# Designing a minibinder against a bacterial DUF190 domain-containing protein

Target, a bacterial DUF190 domain-containing protein: MGYRRESLGRLAVFLMPSLKLKRRGPDGIAIEDRIHRFLIGNFAGYTVETGNILGYWKDGRGEEHYGEHRLFRVAFTGKDRVAVLEAFLAAVAAEIGERSIYLETGEDAWLIYPDDGA

Starting binder, 75 residues: SNLGKIQVQRDKEGRLIAIAKDEDGRIVVLIIDFKRGDQLIVFIEPDEDIDDDSKVTVTVTRDKDGRLVADVEIN

Computed backbone of the complex, before any changes:
Amino acid sequence: MGYRRESLGRLAVFLMPSLKLKRRGPDGIAIEDRIHRFLIGNFAGYTVETGNILGYWKDGRGEEHYGEHRLFRVAFTGKDRVAVLEAFLAAVAAEIGERSIYLETGEDAWLIYPDDGA
Amino acid sequence: SNLGKIQVQRDKEGRLIAIAKDEDGRIVVLIIDFKRGDQLIVFIEPDEDIDDDSKVTVTVTRDKDGRLVADVEIN
């Protein structure tokens, strides 16, 4: 019996603080809905964990980050999609007052910081 | 700010502007208008090598149909 597979490309994973996903911007749209619309409009597909995870990491200043997060896993084929995602995560971080957003690309882990002088 | 970092700004209308560079050196400009709930993504192919000293200036307007328009200058 034959089968076939179709690649959805590469994966990235990012974490969003669970408690901030229901916040609404000035337009009345919840952060989680902005993320959804952005992802379906720009990427091949995504999944999200239905439960929250507890995360711990230290940033480059040695500050500890603790809390419940929602995990998003994103599939994409174009190399330019990483920069689009990073830009989006920086914009969201600025909107919700986060110092950084945790991002995995391939086997690398990153903290995405908005460069707004805060 | 330089092109080696992800720049995040707000214009006087409160729109977020994020500027990044992809692996191939293209400039990515993401504009989000939270009040209207729309966004614009602009990809800019460099005509010549763009280094970390290049300045990116983004001016955001709307056309007569209400669509976001970005004027991006690289110097």
């Amino acid at each position: 019996m034959g089968y076939r597979r179709e690649s959805l490309g590469r994966l990235a994973v990012f974490l969003m603080p669970s408690l901030k996903l229901k916040r609404r911007g000035p337009d009345g749209i919840a952060i989680e809905d902005r993320i959804h619309r952005f992802l379906i409009g720009n990427f091949a597909g995504y999944t999200v964990e239905t439960g929250n995870i507890l995360g711990y990491w230290k940033d480059g200043r040695g500050e500890e980050h603790y809390g419940e997060h929602r995990l998003f896993r994103v599939a994409f084929t174009g190399k330019d999609r990483v920069a689009v995602l990073e830009a989006f995560l920086a914009a969201v971080a600025a909107e919700i007052g986060e110092r950084s957003i945790y991002l995995e690309t391939g086997e690398d882990a990153w903290l995405i910081y908005p460069d707004d002088g805060a | 700010s330089n092109l080696g970092k992800i720049q995040v700004q707000r214009d006087k209308e409160g729109r977020l502007i994020a500027i990044a560079k992809d692996e191939d050196g293209r400039i990515v400009v993401l504009i989000i208008d939270f009040k209207r709930g729309d966004q614009l993504i602009v990809f800019i192919e460099p005509d010549e090598d763009i280094d970390d000293d290049s300045k990116v200036t983004v001016t955001v307007t709307r056309d007569k149909d209400g669509r976001l328009v970005a004027d991006v200058e690289i110097n």

All structures and outcomes here are model predictions, and experiments might show different effects on binding.

## The binder's sheet and flanking loops

The first mutant combined Ser1His, Ala18Phe, Phe34Glu and Phe43Glu, and it scored below the starting design. Originally, binder Ser1 grazed target Asp115, and binder Ala18 packed on target Ala87. Binder Phe34 lay against target Asp27 and Arg34, and binder Phe43 against target Asp80 and Val84. The mutant could not be placed reliably. Crowding at position 18 or trading two aromatic rings for carboxylates may have hurt, but the effects could not be separated.

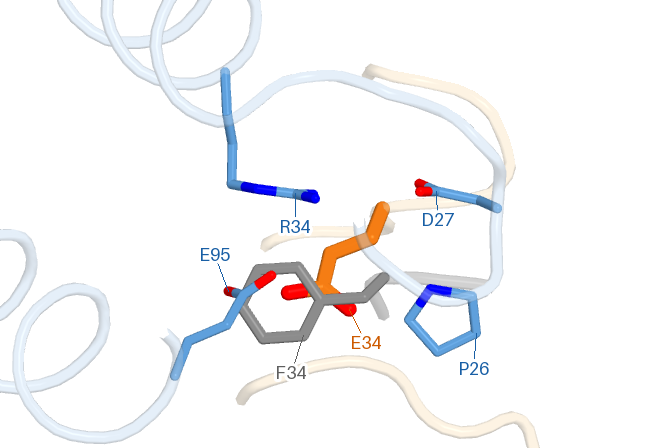
Phe34Glu near target Pro26, Asp27, Arg34 and Glu95, with the old side chain gray, the new one orange and target residues blue. Here and below, any dashes link polar atoms that lie close in one sampled model; some don't hold up in repeat predictions, and the text doesn't count them.

A mutant carrying Lys5Arg, Leu16Val, Ala20Val and Gln39Asp also scored below the start. Binder Leu16 had packed on target Ala91. The other three had only brushed the target: Lys5 at its Asp115, Ala20 at its Ala83 and Ala87, and Gln39 at its Phe38 and Asn42. The new binding mode was uncertain, leaving a shorter side chain at 16 and a charge beside an aromatic ring as possible causes.

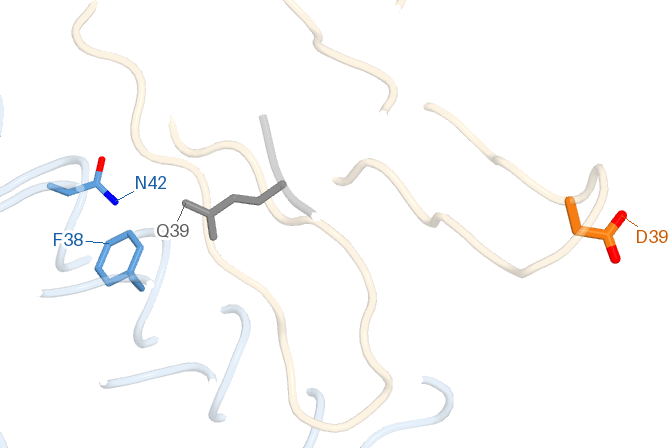
Gln39Asp near target Phe38 and Asn42, with the mutant laid onto the earlier design's pose.

Val29Ile alone scored about level with the start and was not kept. Binder Val29, on the third strand, had no steady target contact, so an extra carbon there plausibly mattered little, although the mutant's placement was uncertain.

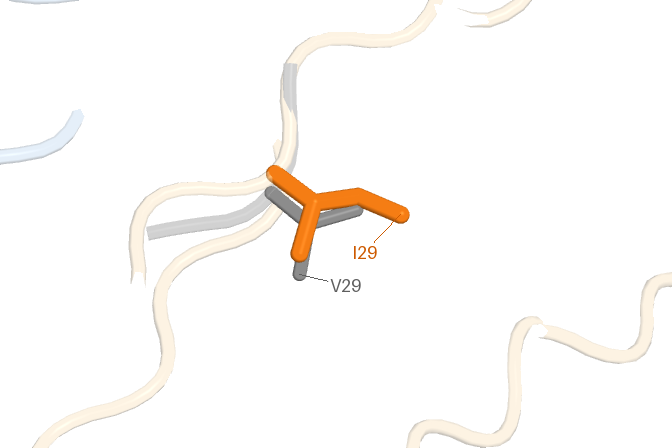
Val29Ile, with no target residue close enough to be drawn.

Ile6Pro, Val29Ile, Gln39Ile and Arg67Lys together scored below the starting design. Binder Ile6 had packed on target Glu86 and Ala90 and made a backbone hydrogen bond with target Asp115. Binder Gln39 had been marginal, and Val29 and Arg67 had no steady target partners. Without a dependable model of the complex, the drop could not be assigned to any one mutation.

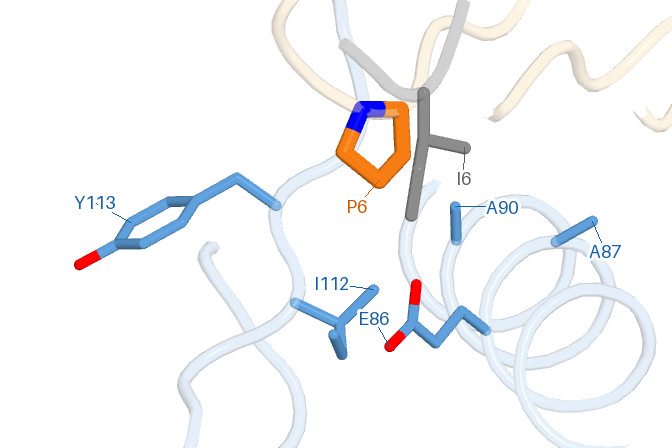
Ile6Pro near target Glu86, Ala87, Ala90, Ile112 and Tyr113.

## The strands facing the target's helices

The combination of Ala20Ser, Arg26Lys, Val28Ile and Gln39Ile scored above the start and became the current lead. Binder Ser20 packed on target Ala83 and hydrogen-bonded to its backbone, which alanine's methyl group could not do. Binder Lys26 formed a salt bridge with target Asp80, a residue the arginine had only skimmed. Binder Ile28 kept valine's contacts with target Ala83 and Val84, while binder Ile39 now packed on target Phe38, a natural partner for a nonpolar side chain.

Elsewhere, binder Ile6 gained target Ile112 but lost its hydrogen bond to target Asp115. Binder Leu16 reached target Glu95, and binder Ile32 loosened from target Phe88. All four mutations were carried forward, and the credit belonged to the set.

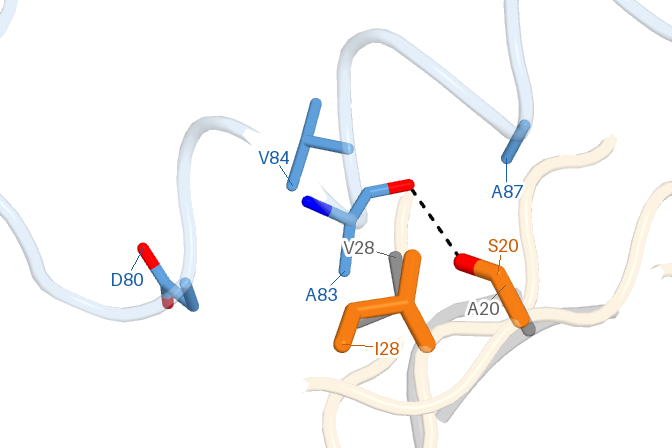
Val28Ile and Ala20Ser near target Asp80, Ala83, Val84 and Ala87.

Ile32Ala scored above the current lead and replaced it. Binder Ile32, on the third strand, had been only lightly touching target Phe88 and Ala91, and alanine made no steady contact. However, binder Ile39 now packed on target Phe88, while binder Ile6 let go of target Ile112. Removing underused bulk may have allowed a nearby side chain to settle against the aromatic ring.

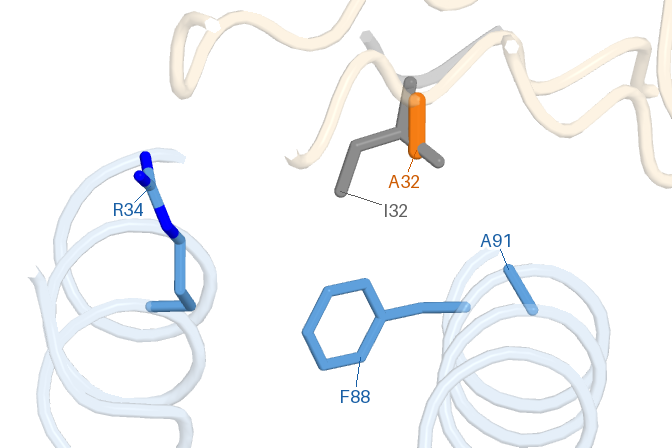
Ile32Ala near target Arg34, Phe88 and Ala91.

Pairing Ala18Ser with Ser20Ile gave a mutant that scored far below the current lead. On the second strand, binder Ala18 had rested on target Ala87, and binder Ser20 had hydrogen-bonded to the backbone of target Ala83. No reliable arrangement emerged. The pair added a hydroxyl at a nonpolar contact and removed one that had a partner, and either change could have been costly.

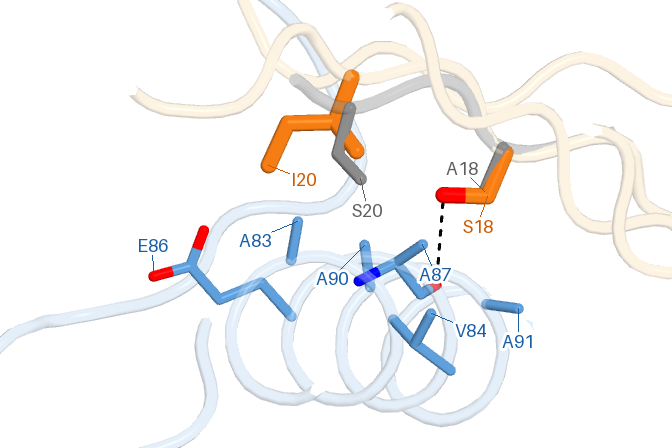
Ser20Ile and Ala18Ser near target Ala83, Val84, Ala87 and Ala90.

Ile41His also scored far below the current lead. Binder Ile41, on the fourth strand, had made only glancing contact with target Phe38, Asn42 and Val84. The mutant's position on the target was unresolved, but a polar ring probably suited this largely nonpolar patch poorly, or disturbed a strand that isoleucine favored.

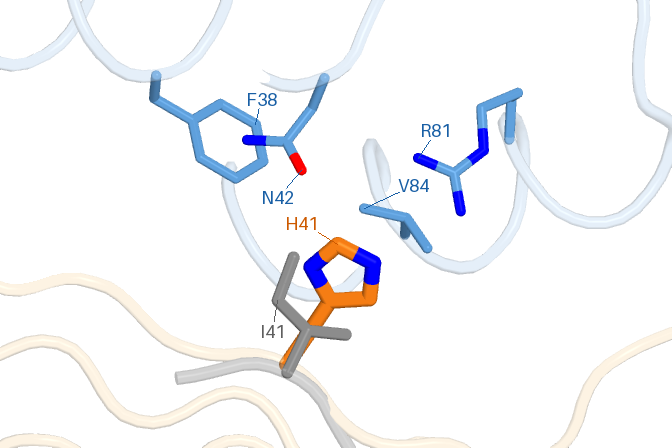
Ile41His near target Phe38, Asn42, Arg81 and Val84.

## Loops at the rim and the strands beside them

With Glu23Lys, the design scored below the current lead. Binder Glu23 sat in a loop just within reach of target Lys79, whereas the new lysine had no steady contact. The charge reversal likely turned a weak attraction into repulsion.

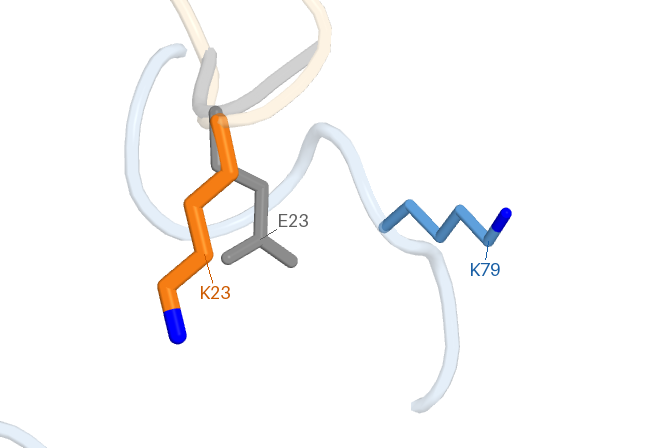
Glu23Lys near target Lys79.

Leu16Thr, Lys21Glu, Glu23Asp and Phe34Met, made together, scored far below the current lead. Binder Leu16 had packed on target Ala91 and Glu95, while binder Lys21 and Glu23 grazed target Ala83 and Lys79, respectively. Binder Phe34 had spanned target Arg34, Ala91, Val92 and Glu95, with a backbone hydrogen bond to that arginine. The mutant had no trustworthy pose. Weakened packing at 16 and 34 was a plausible explanation, though neither mutation was isolated.

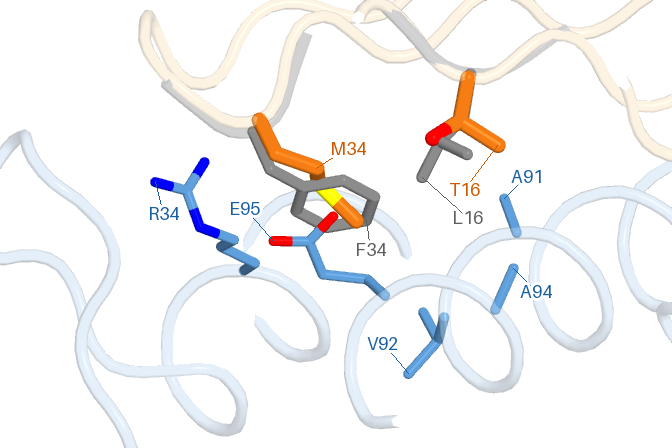
Phe34Met and Leu16Thr near target Arg34, Ala91, Val92, Ala94 and Glu95.

A mutant with Lys5Pro, Gln7Tyr, Asp22Leu and Lys35Asp likewise scored far below the current lead. Binder Lys5 had leaned on target Asp116, and binder Gln7 had brushed target Pro114. Binder Asp22 had packed on target Asp80, and binder Lys35 on target Pro26. The new complex was poorly defined. Both lost lysines had been near target aspartates, so less favorable electrostatics may have contributed.

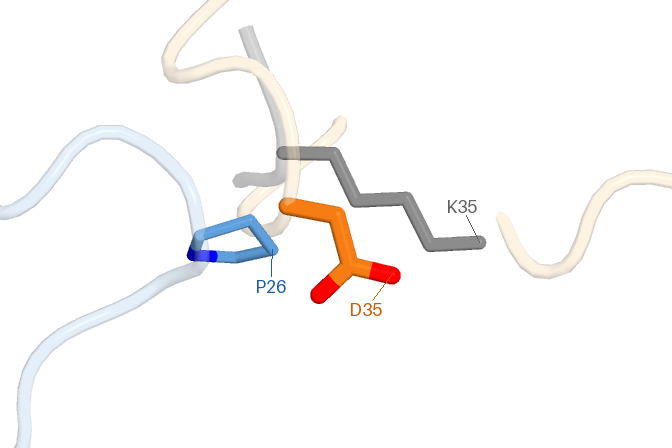
Lys35Asp near target Pro26.

## Contacts around the target's alanine-rich face

On its own, Ala18Ser scored far below the current lead. Binder Ser18 still packed on target Ala87 and even added a hydrogen bond to its backbone, but binder Val8 lost its contact with target Ala91. A hydroxyl must shed water to enter a snug nonpolar site, and the new bond may not have repaid that cost. This mutation alone could therefore account for the earlier drop with Ala18Ser and Ser20Ile.

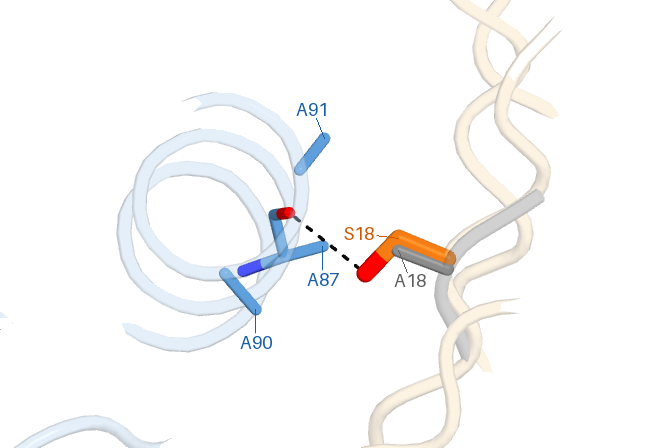
Ala18Ser near target Ala87, Ala90 and Ala91.

The set Lys5Glu, Ile6Ala, Leu30Ile and Glu48Asp scored far below the current lead. Binder Lys5 and Ile6 had packed on target Asp116 and Glu86, respectively, and binder Leu30 on target Ala87 and Phe88. Binder Glu48 had no steady partner. The mutant's placement was unclear. Isoleucine branches closer to the backbone than leucine and may have fitted poorly at 30, while glutamate at 5 may have been repelled by the target's aspartate.

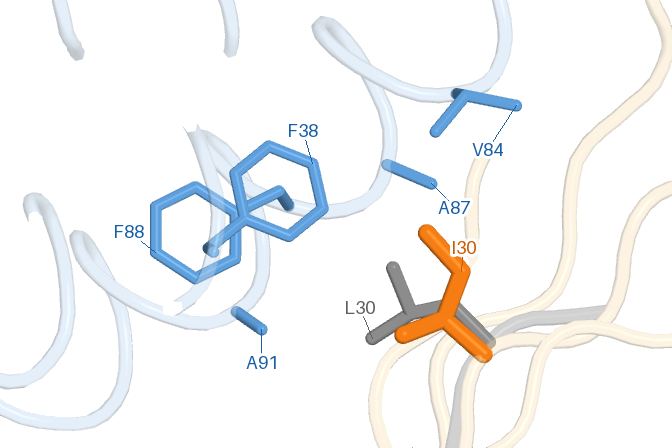
Leu30Ile near target Phe38, Val84, Ala87, Phe88 and Ala91.

Gly37Val scored below the current lead. Binder Gly37, on the fourth strand, had skimmed target Asp27 and Arg34, while the valine packed on target Ile29 and Arg37. Binder Leu16 also gained target Ala94, and binder Arg36 made a backbone hydrogen bond to target Arg34. These added contacts did not explain the decline. Valine may have strained a backbone shape that glycine adopted easily.

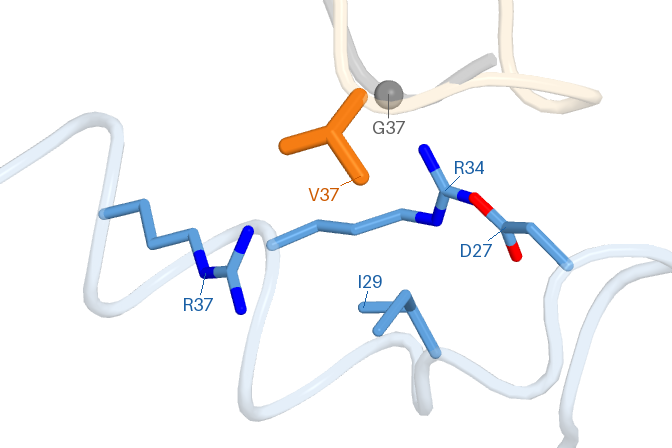
Gly37Val near target Asp27, Ile29, Arg34 and Arg37.

Together, Val8Thr and Ile39Val scored far below the current lead. Binder Val8 had packed on target Ala90, Ala91, Ala94 and Pro114, with a backbone-to-backbone hydrogen bond to that proline. Binder Ile39 had packed on target Phe38 and Phe88. No convincing pose was found. Although both mutations looked conservative, one put a hydroxyl into a nonpolar cluster and the other shortened the reach toward two aromatic rings, and either might have been responsible.

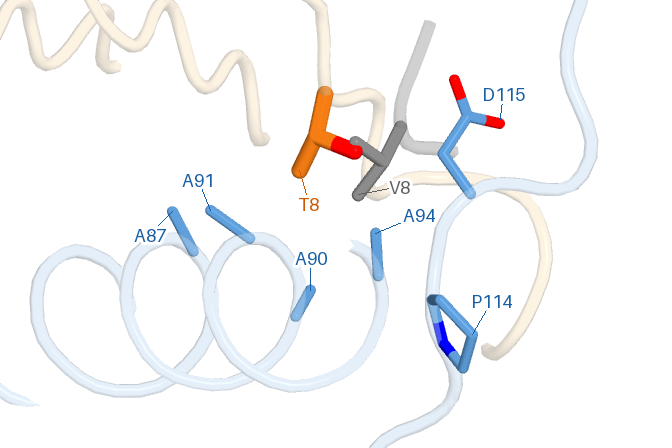
Val8Thr near target Ala87, Ala90, Ala91, Ala94 and Pro114.

Ala18Gly, Glu23Lys, Asp24Leu and Arg36Lys produced a mutant that scored far below the current lead. Binder Ala18 had packed on target Ala87, and binder Arg36 had lightly touched target Asp27 and Arg34. Binder Asp24 had formed a salt bridge with target Lys79, with binder Glu23 close by. The new arrangement was uncertain, but the mutations removed both acids near that lysine and the methyl group at 18. Only Glu23Lys had been tested separately, with a smaller drop.

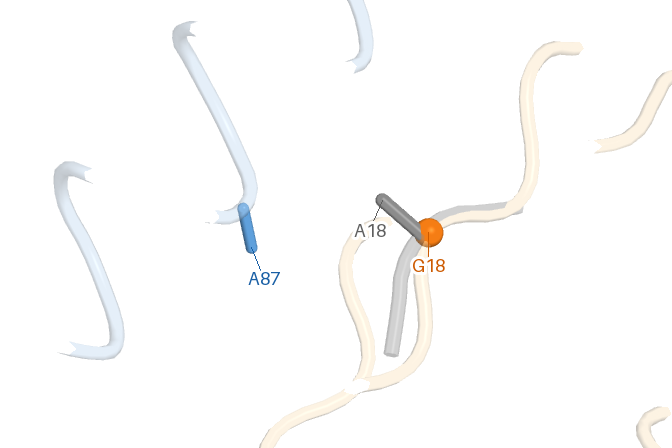
Ala18Gly near target Ala87, with the mutant laid onto the earlier design's pose.

## Outer positions, the central strand and the N-terminal loop

Asp49Lys with Arg67Lys scored above the current lead, and both were carried forward. Neither binder position, one in a loop and one on the sixth strand, touched the target steadily before or after. Binder Leu16 gained target Ala94, and binder Val8 lost target Ala91. These shifts offered no clear explanation, so the benefit may have come indirectly from the binder's charge or fold.

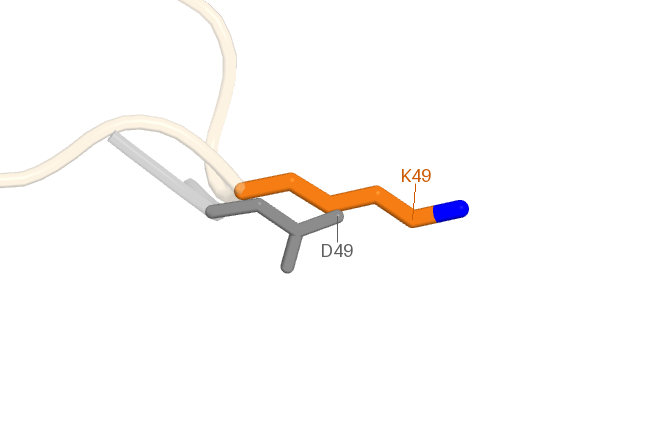
Asp49Lys, with no target residue close enough to be drawn.

The Ile6Asn and Leu30Phe mutant scored far below the current lead. Binder Ile6 had packed on target Glu86, and binder Leu30 on target Ala87 and Phe88. The mutant could not be positioned with confidence. A rigid ring may have overfilled the space that leucine occupied, though a contribution from the asparagine could not be excluded.

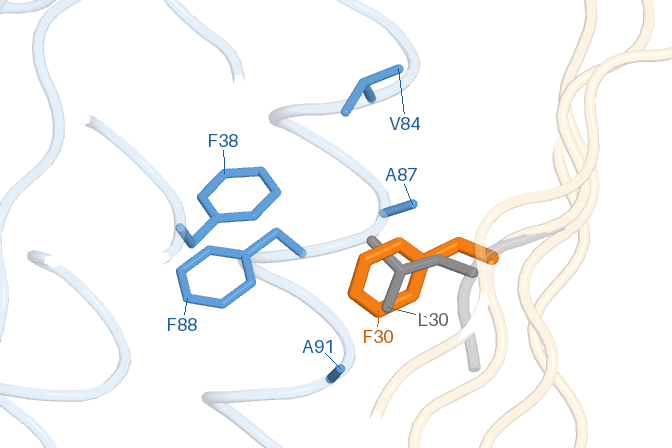
Leu30Phe near target Phe38, Val84, Ala87, Phe88 and Ala91.

Ile6Pro by itself scored above the current lead and was kept. Binder Pro6 gave up isoleucine's packing on target Glu86 and made no steady contact, but binder Gln7 now packed on target Asp115 and binder Val8 on target Ala94. Proline restricts the backbone and may have held this loop in a useful shape. Its earlier appearance in a lower-scoring mutant had involved three other mutations and a lead in which binder Ile6 hydrogen-bonded to target Asp115, so context probably mattered.

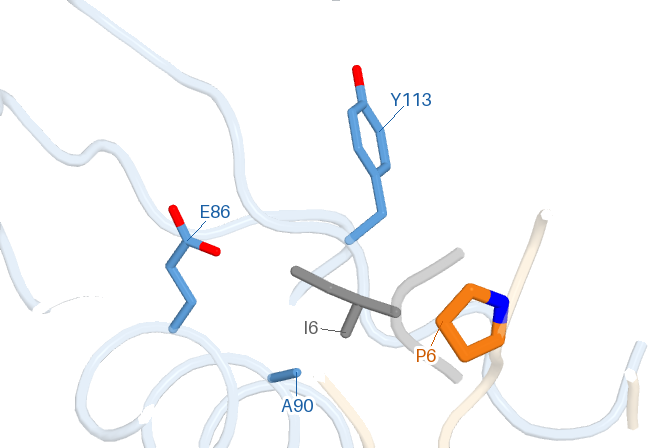
Ile6Pro near target Glu86, Ala90 and Tyr113.

## The whole interface

The Ile6Pro mutant was the best design overall. It scored far above the start, had a confidently predicted interface, and carried Ile6Pro, Ala20Ser, Arg26Lys, Val28Ile, Ile32Ala, Gln39Ile, Asp49Lys and Arg67Lys.

Final binder: SNLGKPQVQRDKEGRLIAISKDEDGKIIVLIADFKRGDILIVFIEPDEKIDDDSKVTVTVTRDKDGKLVADVEIN

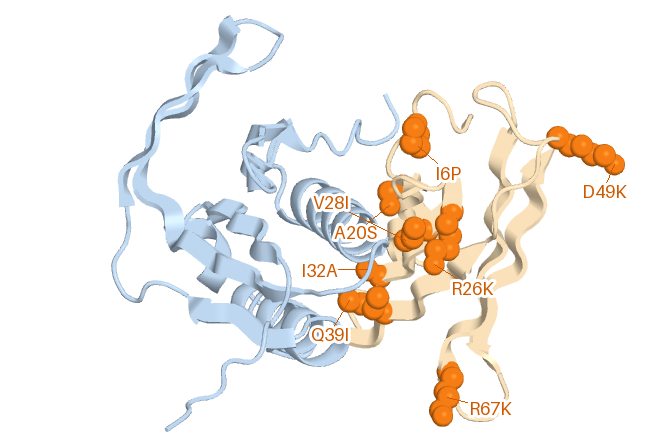
The whole final complex, with the target pale blue, the binder pale orange and side chains that differ from the start as orange spheres.

The predictions favored a closely fitted nonpolar surface against the target's helical stretch from Ala83 to Ala94 and its neighboring Phe38. On the binder, that meant valine at 8, leucine at 16 and 30, isoleucine at 28 and 39, and phenylalanine at 34 and 43. They also favored alanine at binder position 18, opposite target Ala87, and less bulk at binder position 32. Many of these preferences rested on contacts and combined mutations, while those at 18 and 32 had support from single mutants.

Around that core, the favored design placed polar groups beside specific partners: binder Ser20 at the backbone of target Ala83, binder Lys26 at target Asp80, binder Asp24 at target Lys79 and binder Arg10 at target Glu95. Proline at binder position 6 suited a loop whose Val8 hydrogen-bonded to the backbone of target Pro114.

The predictions argued against polar replacements at binder positions 18 and 41, a positive charge at 23 and valine in place of the glycine at 37. Less directly, they discouraged reshaping binder Leu30 or weakening the nonpolar contacts of binder Val8, Leu16, Phe34 and Ile39. For predicted binding to this target, fit appeared to matter more than simply adding contacts.